# Tuning a minibinder against TonB

The target is TonB from Betaproteobacteria, a protein that relays energy to outer-membrane transporters. The site is a patch of β-strands and adjoining loops, with hydrophobic side chains flanked by arginines.

Target sequence: MRFIEKYPSRRAWLGAAMLAVLAACSSPPPAPAPAPAPAPSSRPAPAPAPAAAAPAPSAGGFVKLTAPGPVRNWNEVRLQAARRMVASNPNGTYMSRPPDILLAIPVLEVELNSDGSVRRIDVLRYPGQAPETTQIAIDAIKRAAPFGDVSRLPKPWKFVETFLFDDDKRFKPRTLDP

Starting binder, 71 residues: MRKMTEEDFEEMMKAMKENPELLEKFKEYEEESFPDFADLMEDFAKKKTGDKFNDSFMYRNFERFIEKYLR

Predicted structure:
Amino acid sequence: MRFIEKYPSRRAWLGAAMLAVLAACSSPPPAPAPAPAPAPSSRPAPAPAPAAAAPAPSAGGFVKLTAPGPVRNWNEVRLQAARRMVASNPNGTYMSRPPDILLAIPVLEVELNSDGSVRRIDVLRYPGQAPETTQIAIDAIKRAAPFGDVSRLPKPWKFVETFLFDDDKRFKPRTLDP
Amino acid sequence: MRKMTEEDFEEMMKAMKENPELLEKFKEYEEESFPDFADLMEDFAKKKTGDKFNDSFMYRNFERFIEKYLR
């Protein structure tokens, strides 16, 4: 069963499936891309609160977490990691229903050391706009680590999270979105 | 240009359903599979219309796919 664990090209396999569908038709003109307007809706109305509004101790909005609790399987690791990303970053996250239109959806893979600290973060998918959201997600992972001792869990010691960014550049981890 | 009709969605899903190994892969790796699903959508759009989809549209169709075919 080694073919399942490693396949040389995911794209070739997926492409073969799509080819069967599309062989039936088409003369694709190269559609000119509409100029994707820049447009990040990037100009949040500047706050009513000038910087002098005492950055309460929630300034920067980050919360230092205590040690993570124990984890028994990869589902528990993903849940704890997502909850810690929210708990450590209340001003940069949301827990309400994601909006119908999401600003960006970076997808990151987190490799862990045996103690649940971050060994490496890889980007599985960059967003199509608002490229700074990828770094925001990376920083949020680092801030929320460690995620629990994984030394007794099956290798590889890694998990994936999908970040559902709204227009205010706050994210909800997909793991917490039912 | 960005409009995928119900018929277009069903056509794409029908092709995926005719490949049970692909469906089982998506079911097994659901938490990791949005990038692969997005790649499939982009390949389908490029061949059929040359359109591009934004992330939000692709994610919403991924959720629809999960709900309809994997659950």
């Amino acid at each position: 069963m080694r073919f399942i664990e490693k396949y040389p090209s995911r794209r070739a396999w997926l492409g073969a499936a799509m080819l069967a569908v599309l062989a039936a038709c088409s003369s694709p003109p190269p559609a000119p891309a509409p100029a994707p307007a820049p447009a990040p809706s990037s100009r949040p109305a500047p706050a009513p609160a000038p910087a002098a509004a005492a950055p309460a101790p929630s300034a920067g909005g980050f919360v230092k977490l205590t040690a993570p609790g124990p984890v028994r399987n990869w589902n528990e690791v993903r849940l704890q990691a997502a909850r810690r990303m929210v708990a450590s970053n209340p001003n940069g996250t949301y827990m309400s229903r994601p909006p119908d239109i999401l600003l960006a959806i970076p997808v990151l893979e987190v490799e862990l050391n045996s103690d649940g600290s971050v060994r490496r973060i890889d980007v599985l998918r960059y967003p199509g706009q608002a490229p700074e959201t990828t770094q925001i997600a990376i920083d949020a992972i680092k801030r929320a680590a460690p995620f629990g001792d994984v030394s007794r869990l099956p290798k590889p010691w890694k998990f994936v999270e999908t970040f559902l960014f709204d227009d205010d550049k706050r994210f909800k981890p997909r793991t917490l979105d039912p | 240009m960005r409009k995928m009709t119900e018929e277009d969605f069903e056509e794409m899903m029908k092709a995926m359903k005719e490949n049970p190994e692909l469906l089982e892969k998506f079911k097994e790796y659901e938490e990791e599979s949005f990038p692969d699903f997005a790649d499939l959508m982009e390949d389908f759009a490029k061949k059929k219309t040359g359109d591009k989809f934004n992330d939000s549209f692709m994610y919403r169709n991924f959720e629809r796919f999960i709900e309809k075919y994997l659950r």

The binder approaches mainly with helices 3 and 4. Its F34, P35 and Y59 lie against a surface made of target I105, V107 and L164, while its acidic residues reach toward target R78, R125 and R174. Each design alters the best sequence so far, the template. All structures and binding outcomes here are computed predictions, not measurements.

## 1. K25G/R60L

The K25G/R60L variant's predicted engagement with the target remains about steady. In helix 2, binder K25 rests against target Y7, whereas glycine only grazes target W13 and L14. In helix 4, leucine gives up R60's hydrogen bond to the backbone of target D100. The binder shifts and its E63 pairs with target R174, which may offset these losses. The template stays.

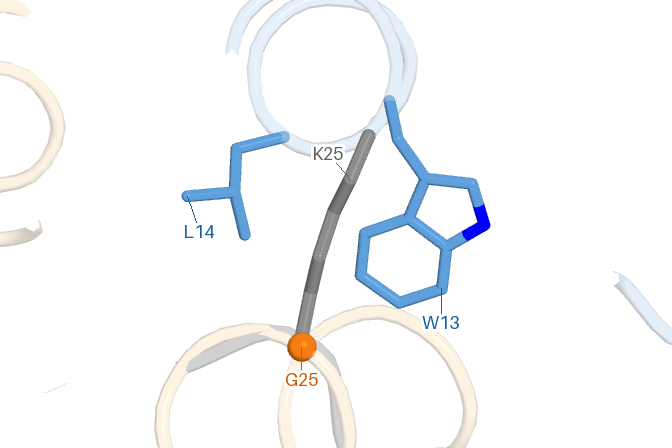
K25G near target W13 and L14, with the old side chain gray, the new residue orange and target residues blue. Throughout, dashed lines are the polar contacts of just the one model drawn; the text counts only contacts that most of the models share.

## 2. K47M/D55F

Taken together, K47M/D55F is predicted to disfavor binding strongly. Binder K47 in helix 3 has no stable partner, but D55 in helix 4 sits against target I105 and P127, pairs with R125 and hydrogen-bonds to the G128 backbone. Phenylalanine can make neither polar interaction, so I suspect D55F, though the changes are not separated and the variant cannot be placed reliably.

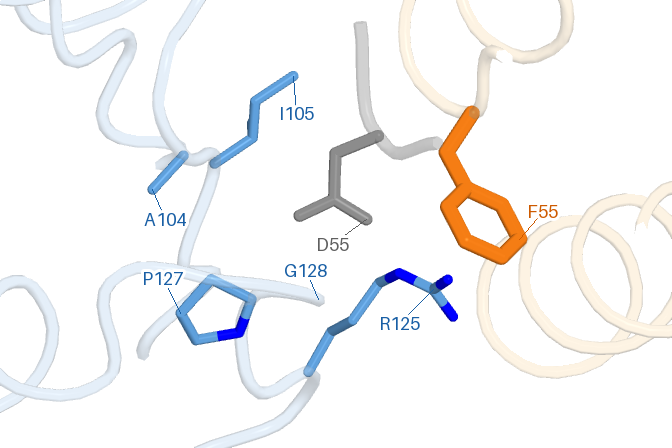
D55F overlaid on the template's pose, among target I105, R125, P127 and G128.

## 3. L40V/Y59I

All told, the L40V/Y59I variant is expected to bind far more weakly. Binder L40 in helix 3 only brushes target M18. Binder Y59 in helix 4 lies across target I105, L164 and R174 and hydrogen-bonds to that arginine. Isoleucine lacks both the ring's reach and its hydroxyl, a plausible reason why no convincing complex emerges, although L40V may contribute.

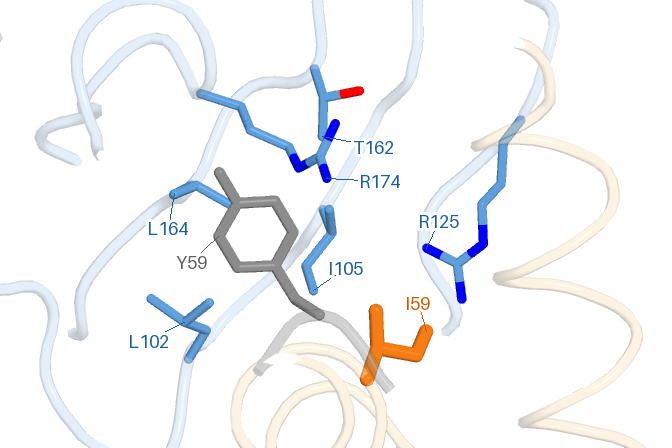
Y59I beside target L102, I105, L164 and R174.

## 4. E24K

With E24K, predicted binding rises above the template's. Neither glutamate nor lysine at this helix 2 position holds a contact with the target. The binder does shift, bringing its Y29 onto target W13 and its D43 into a salt bridge with target K6, so the charge reversal seems to act indirectly. E24K is carried forward in the new template.

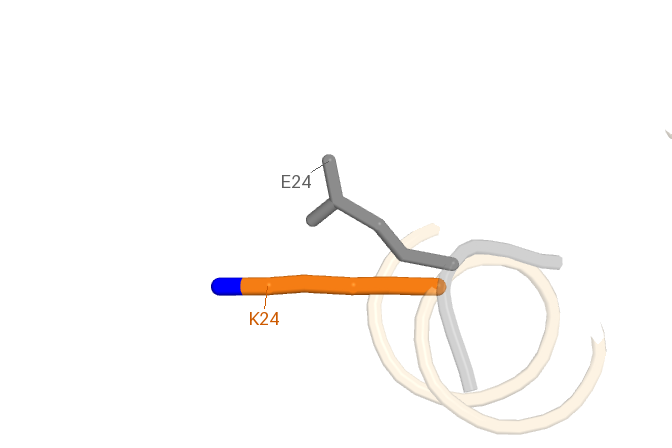
E24K, with no target residue near enough to show.

## 5. L40E/F44Y

For modeled binding, L40E/F44Y is very harmful. In the current template both helix 3 residues touch target F3, and L40 also meets target Y7. A carboxylate and an extra hydroxyl probably suit this nonpolar contact poorly, or disturb the binder's own packing. The variant has no dependable placement, and either change could be responsible.

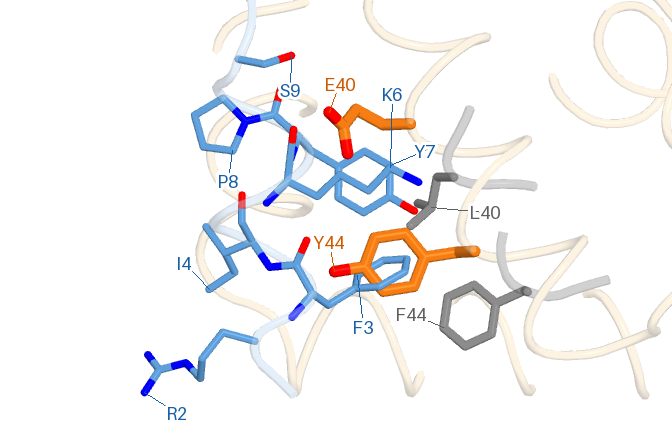
L40E/F44Y overlaid on the template's pose, near target F3, Y7 and their neighbors.

## 6. F57Q

The F57Q variant's computed engagement is essentially unchanged. Neither side chain at this helix 4 position keeps hold of the target. Elsewhere, binder A38, D39 and E42 let go of target R125, while binder F34 settles against it and D55 gains a hydrogen bond to the target I105 backbone. The D39 and E42 salt bridges thus look replaceable. The change is not kept.

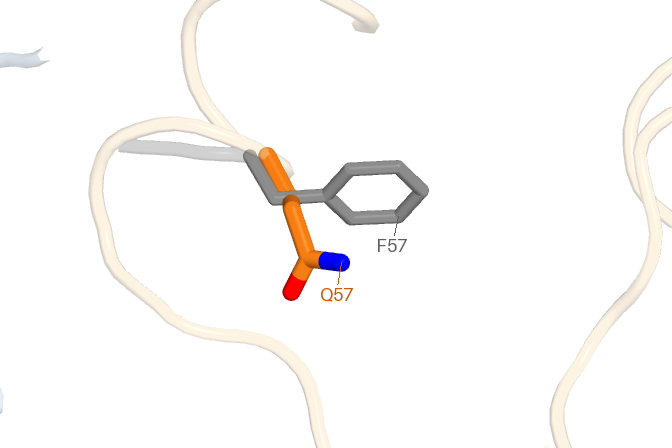
F57Q, with no target residue close enough to draw.

## 7. F44L/Y59L

As a pair, F44L/Y59L is predicted to disfavor binding heavily. The template uses F44 against target F3, and Y59 against target L102, I105, L164 and R174. Leucines preserve hydrophobicity but not the flat rings or the hydrogen bond to the arginine, and the binding mode becomes uncertain. Being greasy is apparently not enough at one or both positions.

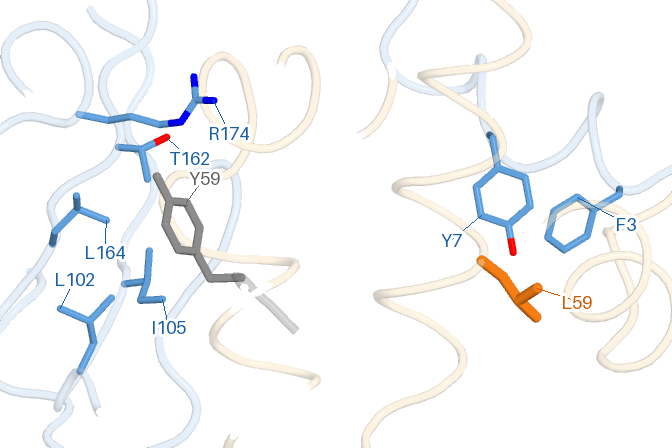
Y59L overlaid on the template's pose, with target L102, I105, L164 and R174.

## 8. S56Y

Overall, the S56Y variant is expected to bind much more weakly. Binder S56 in helix 4 tucks against a target loop, hydrogen-bonding to the backbone of D100 and L102. Such a close approach probably leaves no room for tyrosine, and the variant finds no reliable seat.

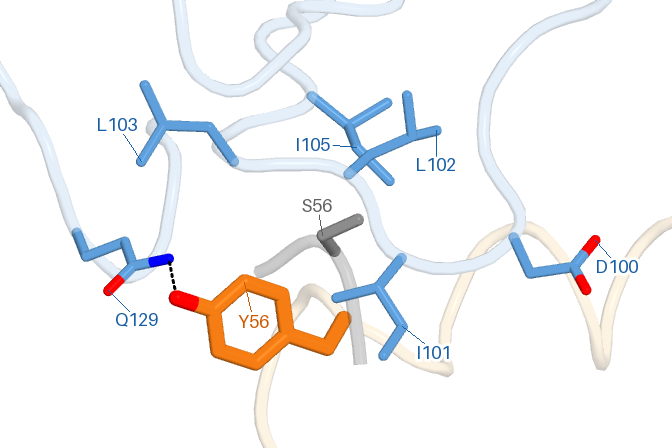
S56Y beside target D100, I101, L102 and I105.

## 9. E30A

With E30A, predicted binding falls far below the template's. Binder E30 in helix 3 forms a salt bridge with target R174, which alanine cannot replace. The complex is no longer modeled with confidence, suggesting that this charge pair helps position the binder.

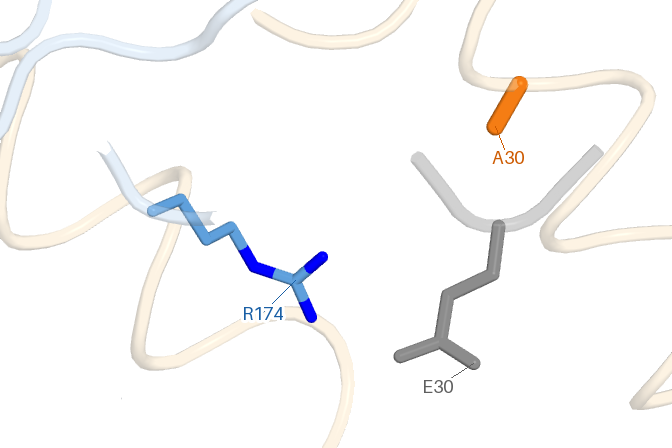
E30A overlaid on the template's pose, next to target R174.

## 10. Y59Q

For predicted binding, Y59Q is severely damaging. Glutamine can form hydrogen bonds, but offers no ring to cover target L102, I105, L164 and R174, and no trustworthy pose results. This design isolates binder position 59. Together with the isoleucine and leucine variants, it suggests that the site needs tyrosine's broad face, perhaps with its hydroxyl.

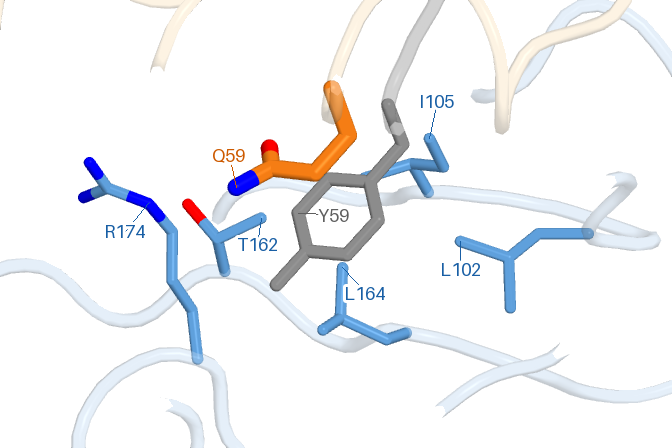
Y59Q among target L102, I105, T162, L164 and R174.

## 11. K14E/F26L

The K14E/F26L variant's predicted engagement intensifies greatly. Neither position, in helices 1 and 2 respectively, holds a target contact before or after. Yet binder E30 now nestles against target R174, binder E63 pairs with that arginine and no longer crowds the acidic target D177, and binder F34 meets target R125. The contacts with target W13 and K6 gained in design 4 disappear.

My reading is that altered packing or charge within the binder presents helices 3 and 4 better, though the credit cannot be divided. Both changes join E24K in the template.

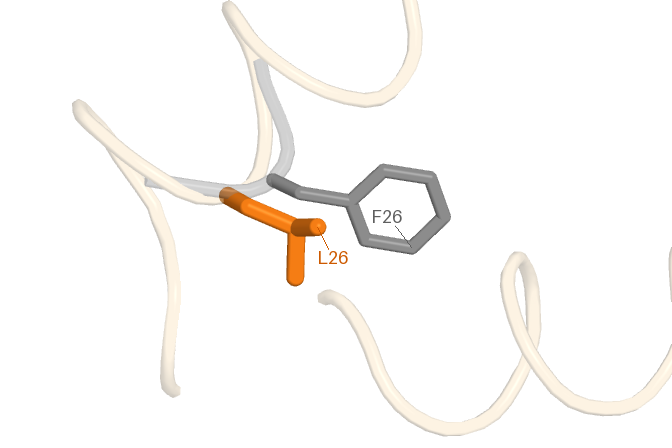
F26L, with no target residue within drawing range.

## 12. E7K/F57Q

In combination, E7K/F57Q is predicted to disfavor binding. Neither binder position 7, in helix 1, nor 57 engages the target steadily. As in design 6, binder D39 and E42 release target R125 while D55 bonds to the target I105 backbone. This time the pose also shifts, and binder S56 loses its bond to the target D100 backbone. Since F57Q was neutral earlier, the cost may come from E7K or from the new background.

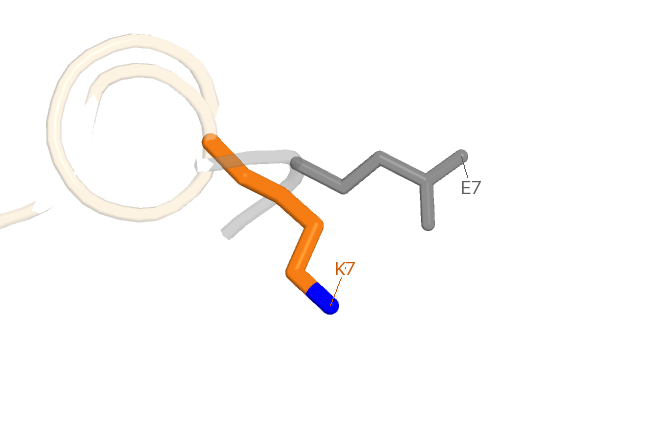
E7K, with no target residue near enough to draw.

## 13. F34Y

On balance, the F34Y variant is expected to bind more weakly. Binder F34 in helix 3 lies against target I105 and R125, whereas tyrosine lies against I105 and V107. In the shifted pose, binder D55 loses its salt bridge to target R125, although binder E32 gains one to target R78. The added hydroxyl seems hard to accommodate in the original arrangement.

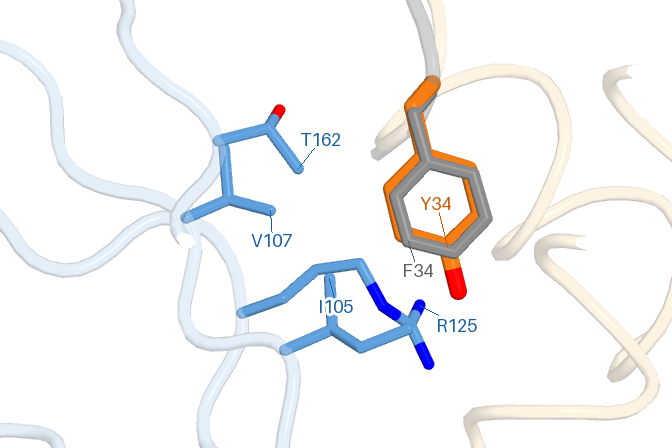
F34Y with target I105, V107, R125 and T162.

## 14. E31G/F62Y

With E31G/F62Y, the binder drops well below the template in predicted binding. Glycine removes the packing and salt bridge between binder E31 and target R78, and may loosen helix 3. In helix 4, F62 rests on target R174, which tyrosine only skims. The binder moves and its E63 also parts from that arginine. Either change could account for the large loss.

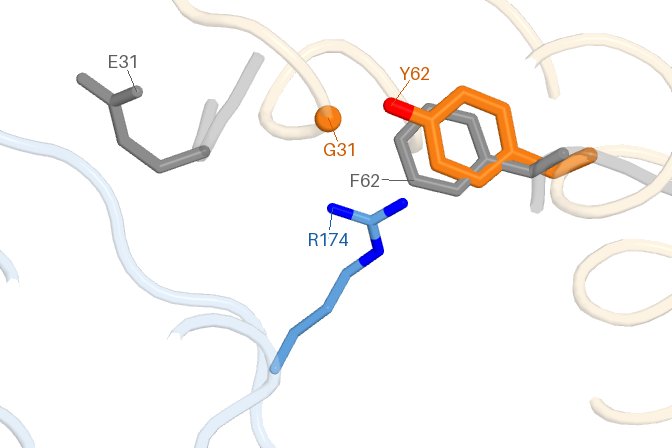
E31G/F62Y with target R174.

## 15. E32S/F62Y

For computed binding, E32S/F62Y is highly detrimental. The direct contacts hardly explain it: binder position 32 in helix 3 still touches target V160, and position 62 still touches target R174. The pose changes, however, so that binder E30 no longer packs against that arginine and binder E63 approaches the like charge of target D177.

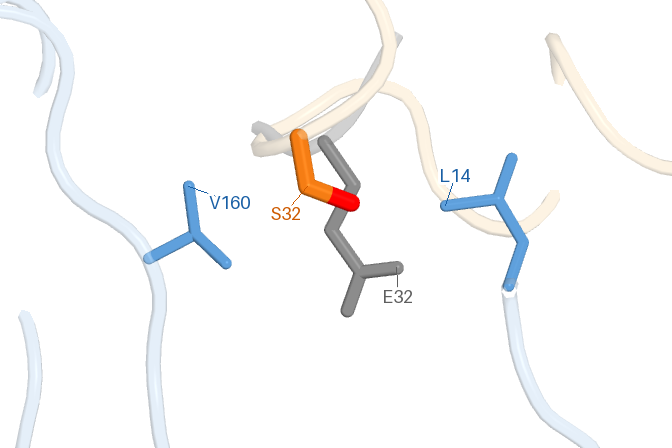
E32S near target L14 and V160.

## 16. E32S

The E32S variant's modeled engagement fades sharply. Serine keeps the contact with target V160, but the shifted binder loses E30's packing and E63's salt bridge at target R174, along with D55's bridge to target R125. The longer, charged glutamate may help hold the binder in register. E32S could therefore explain design 15 by itself, leaving the effect of F62Y unresolved.

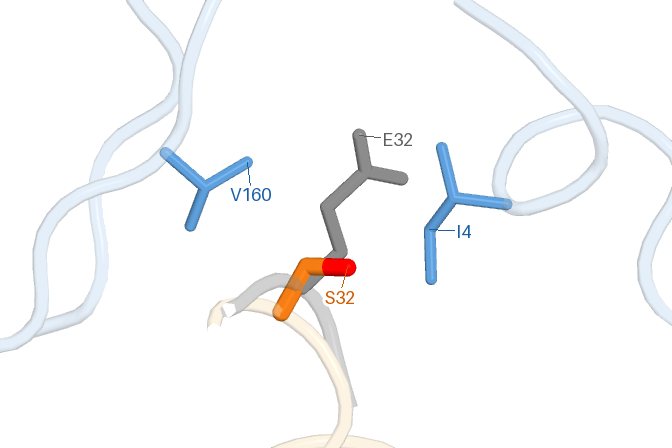
E32S near target I4 and V160.

## 17. Y29E

Taken on its own, Y29E is predicted to disfavor binding. Binder position 29, in the loop before helix 3, has no lasting target contact with either side chain. The pose shifts, but the contacts offer no explanation for the loss.

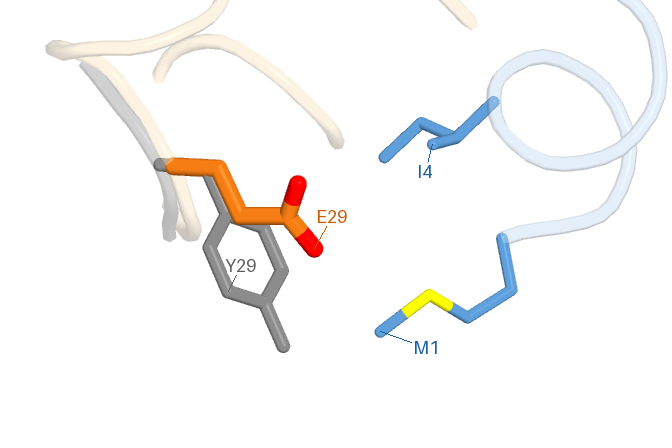
Y29E with target M1 and I4.

## 18. I66K

All told, the I66K variant is expected to bind far more weakly. Binder I66 in helix 4 just reaches target R174, so lysine sets one positive charge beside another. Repulsion plausibly drives the shift that follows: binder E30 loses its packing and Y59 its hydrogen bond at that arginine, binder D55 loses its bridge to target R125, and binder E32 ends up near the acidic target E109.

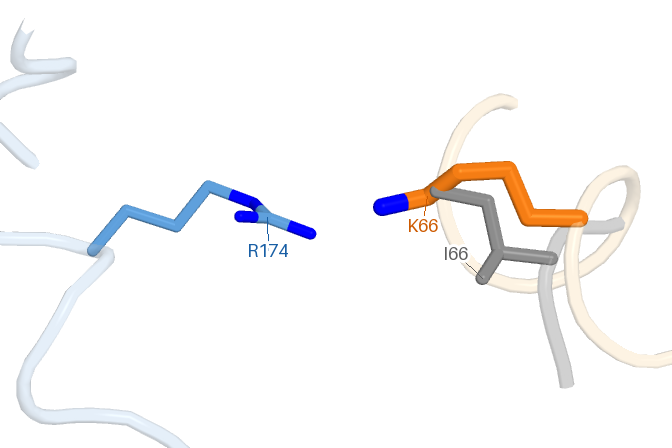
I66K next to target R174.

## What this target wants

The best design is K14E/E24K/F26L, from design 11. It has a confidently modeled interface and is predicted to bind far better than the start.

Final sequence: MRKMTEEDFEEMMEAMKENPELLKKLKEYEEESFPDFADLMEDFAKKKTGDKFNDSFMYRNFERFIEKYLR

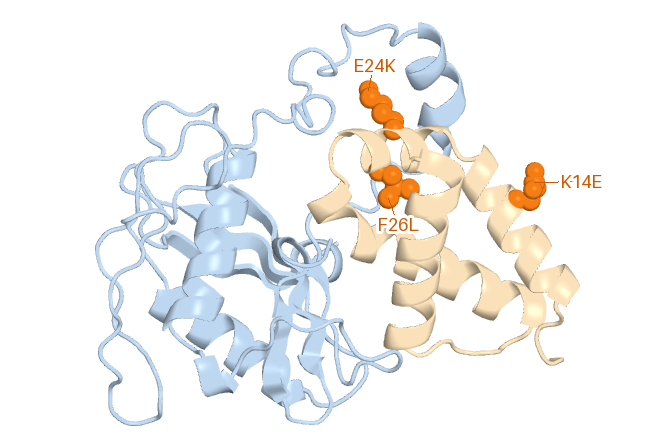
The final complex, with the target pale blue, the binder pale orange and side chains that differ from the start as orange spheres.

The predictions favor an aromatic center: tyrosine at binder position 59, spanning target L102, I105, L164 and R174, and phenylalanine at 34, against target I105 and R125. Beside these, they favor short polar side chains that bond to the target's loop backbone, namely binder S56 and, less directly tested, D55.

Around that center, they favor acids facing the target's arginines: binder E30 and E63 toward R174, E31 toward R78, and D55 toward R125. Of these, E30 has the clearest evidence. Glutamate is also strongly preferred to serine at binder position 32, whereas the bridges from binder D39 and E42 look more negotiable.

They argue against bulk at binder position 56, a nonaromatic residue at 59, a hydroxyl on the ring at 34, and lysine at 66 beside target R174. The predicted gains all come from designs that change helices 1 or 2, away from direct contact, so the favored course is to preserve the binding face and tune the scaffold behind it.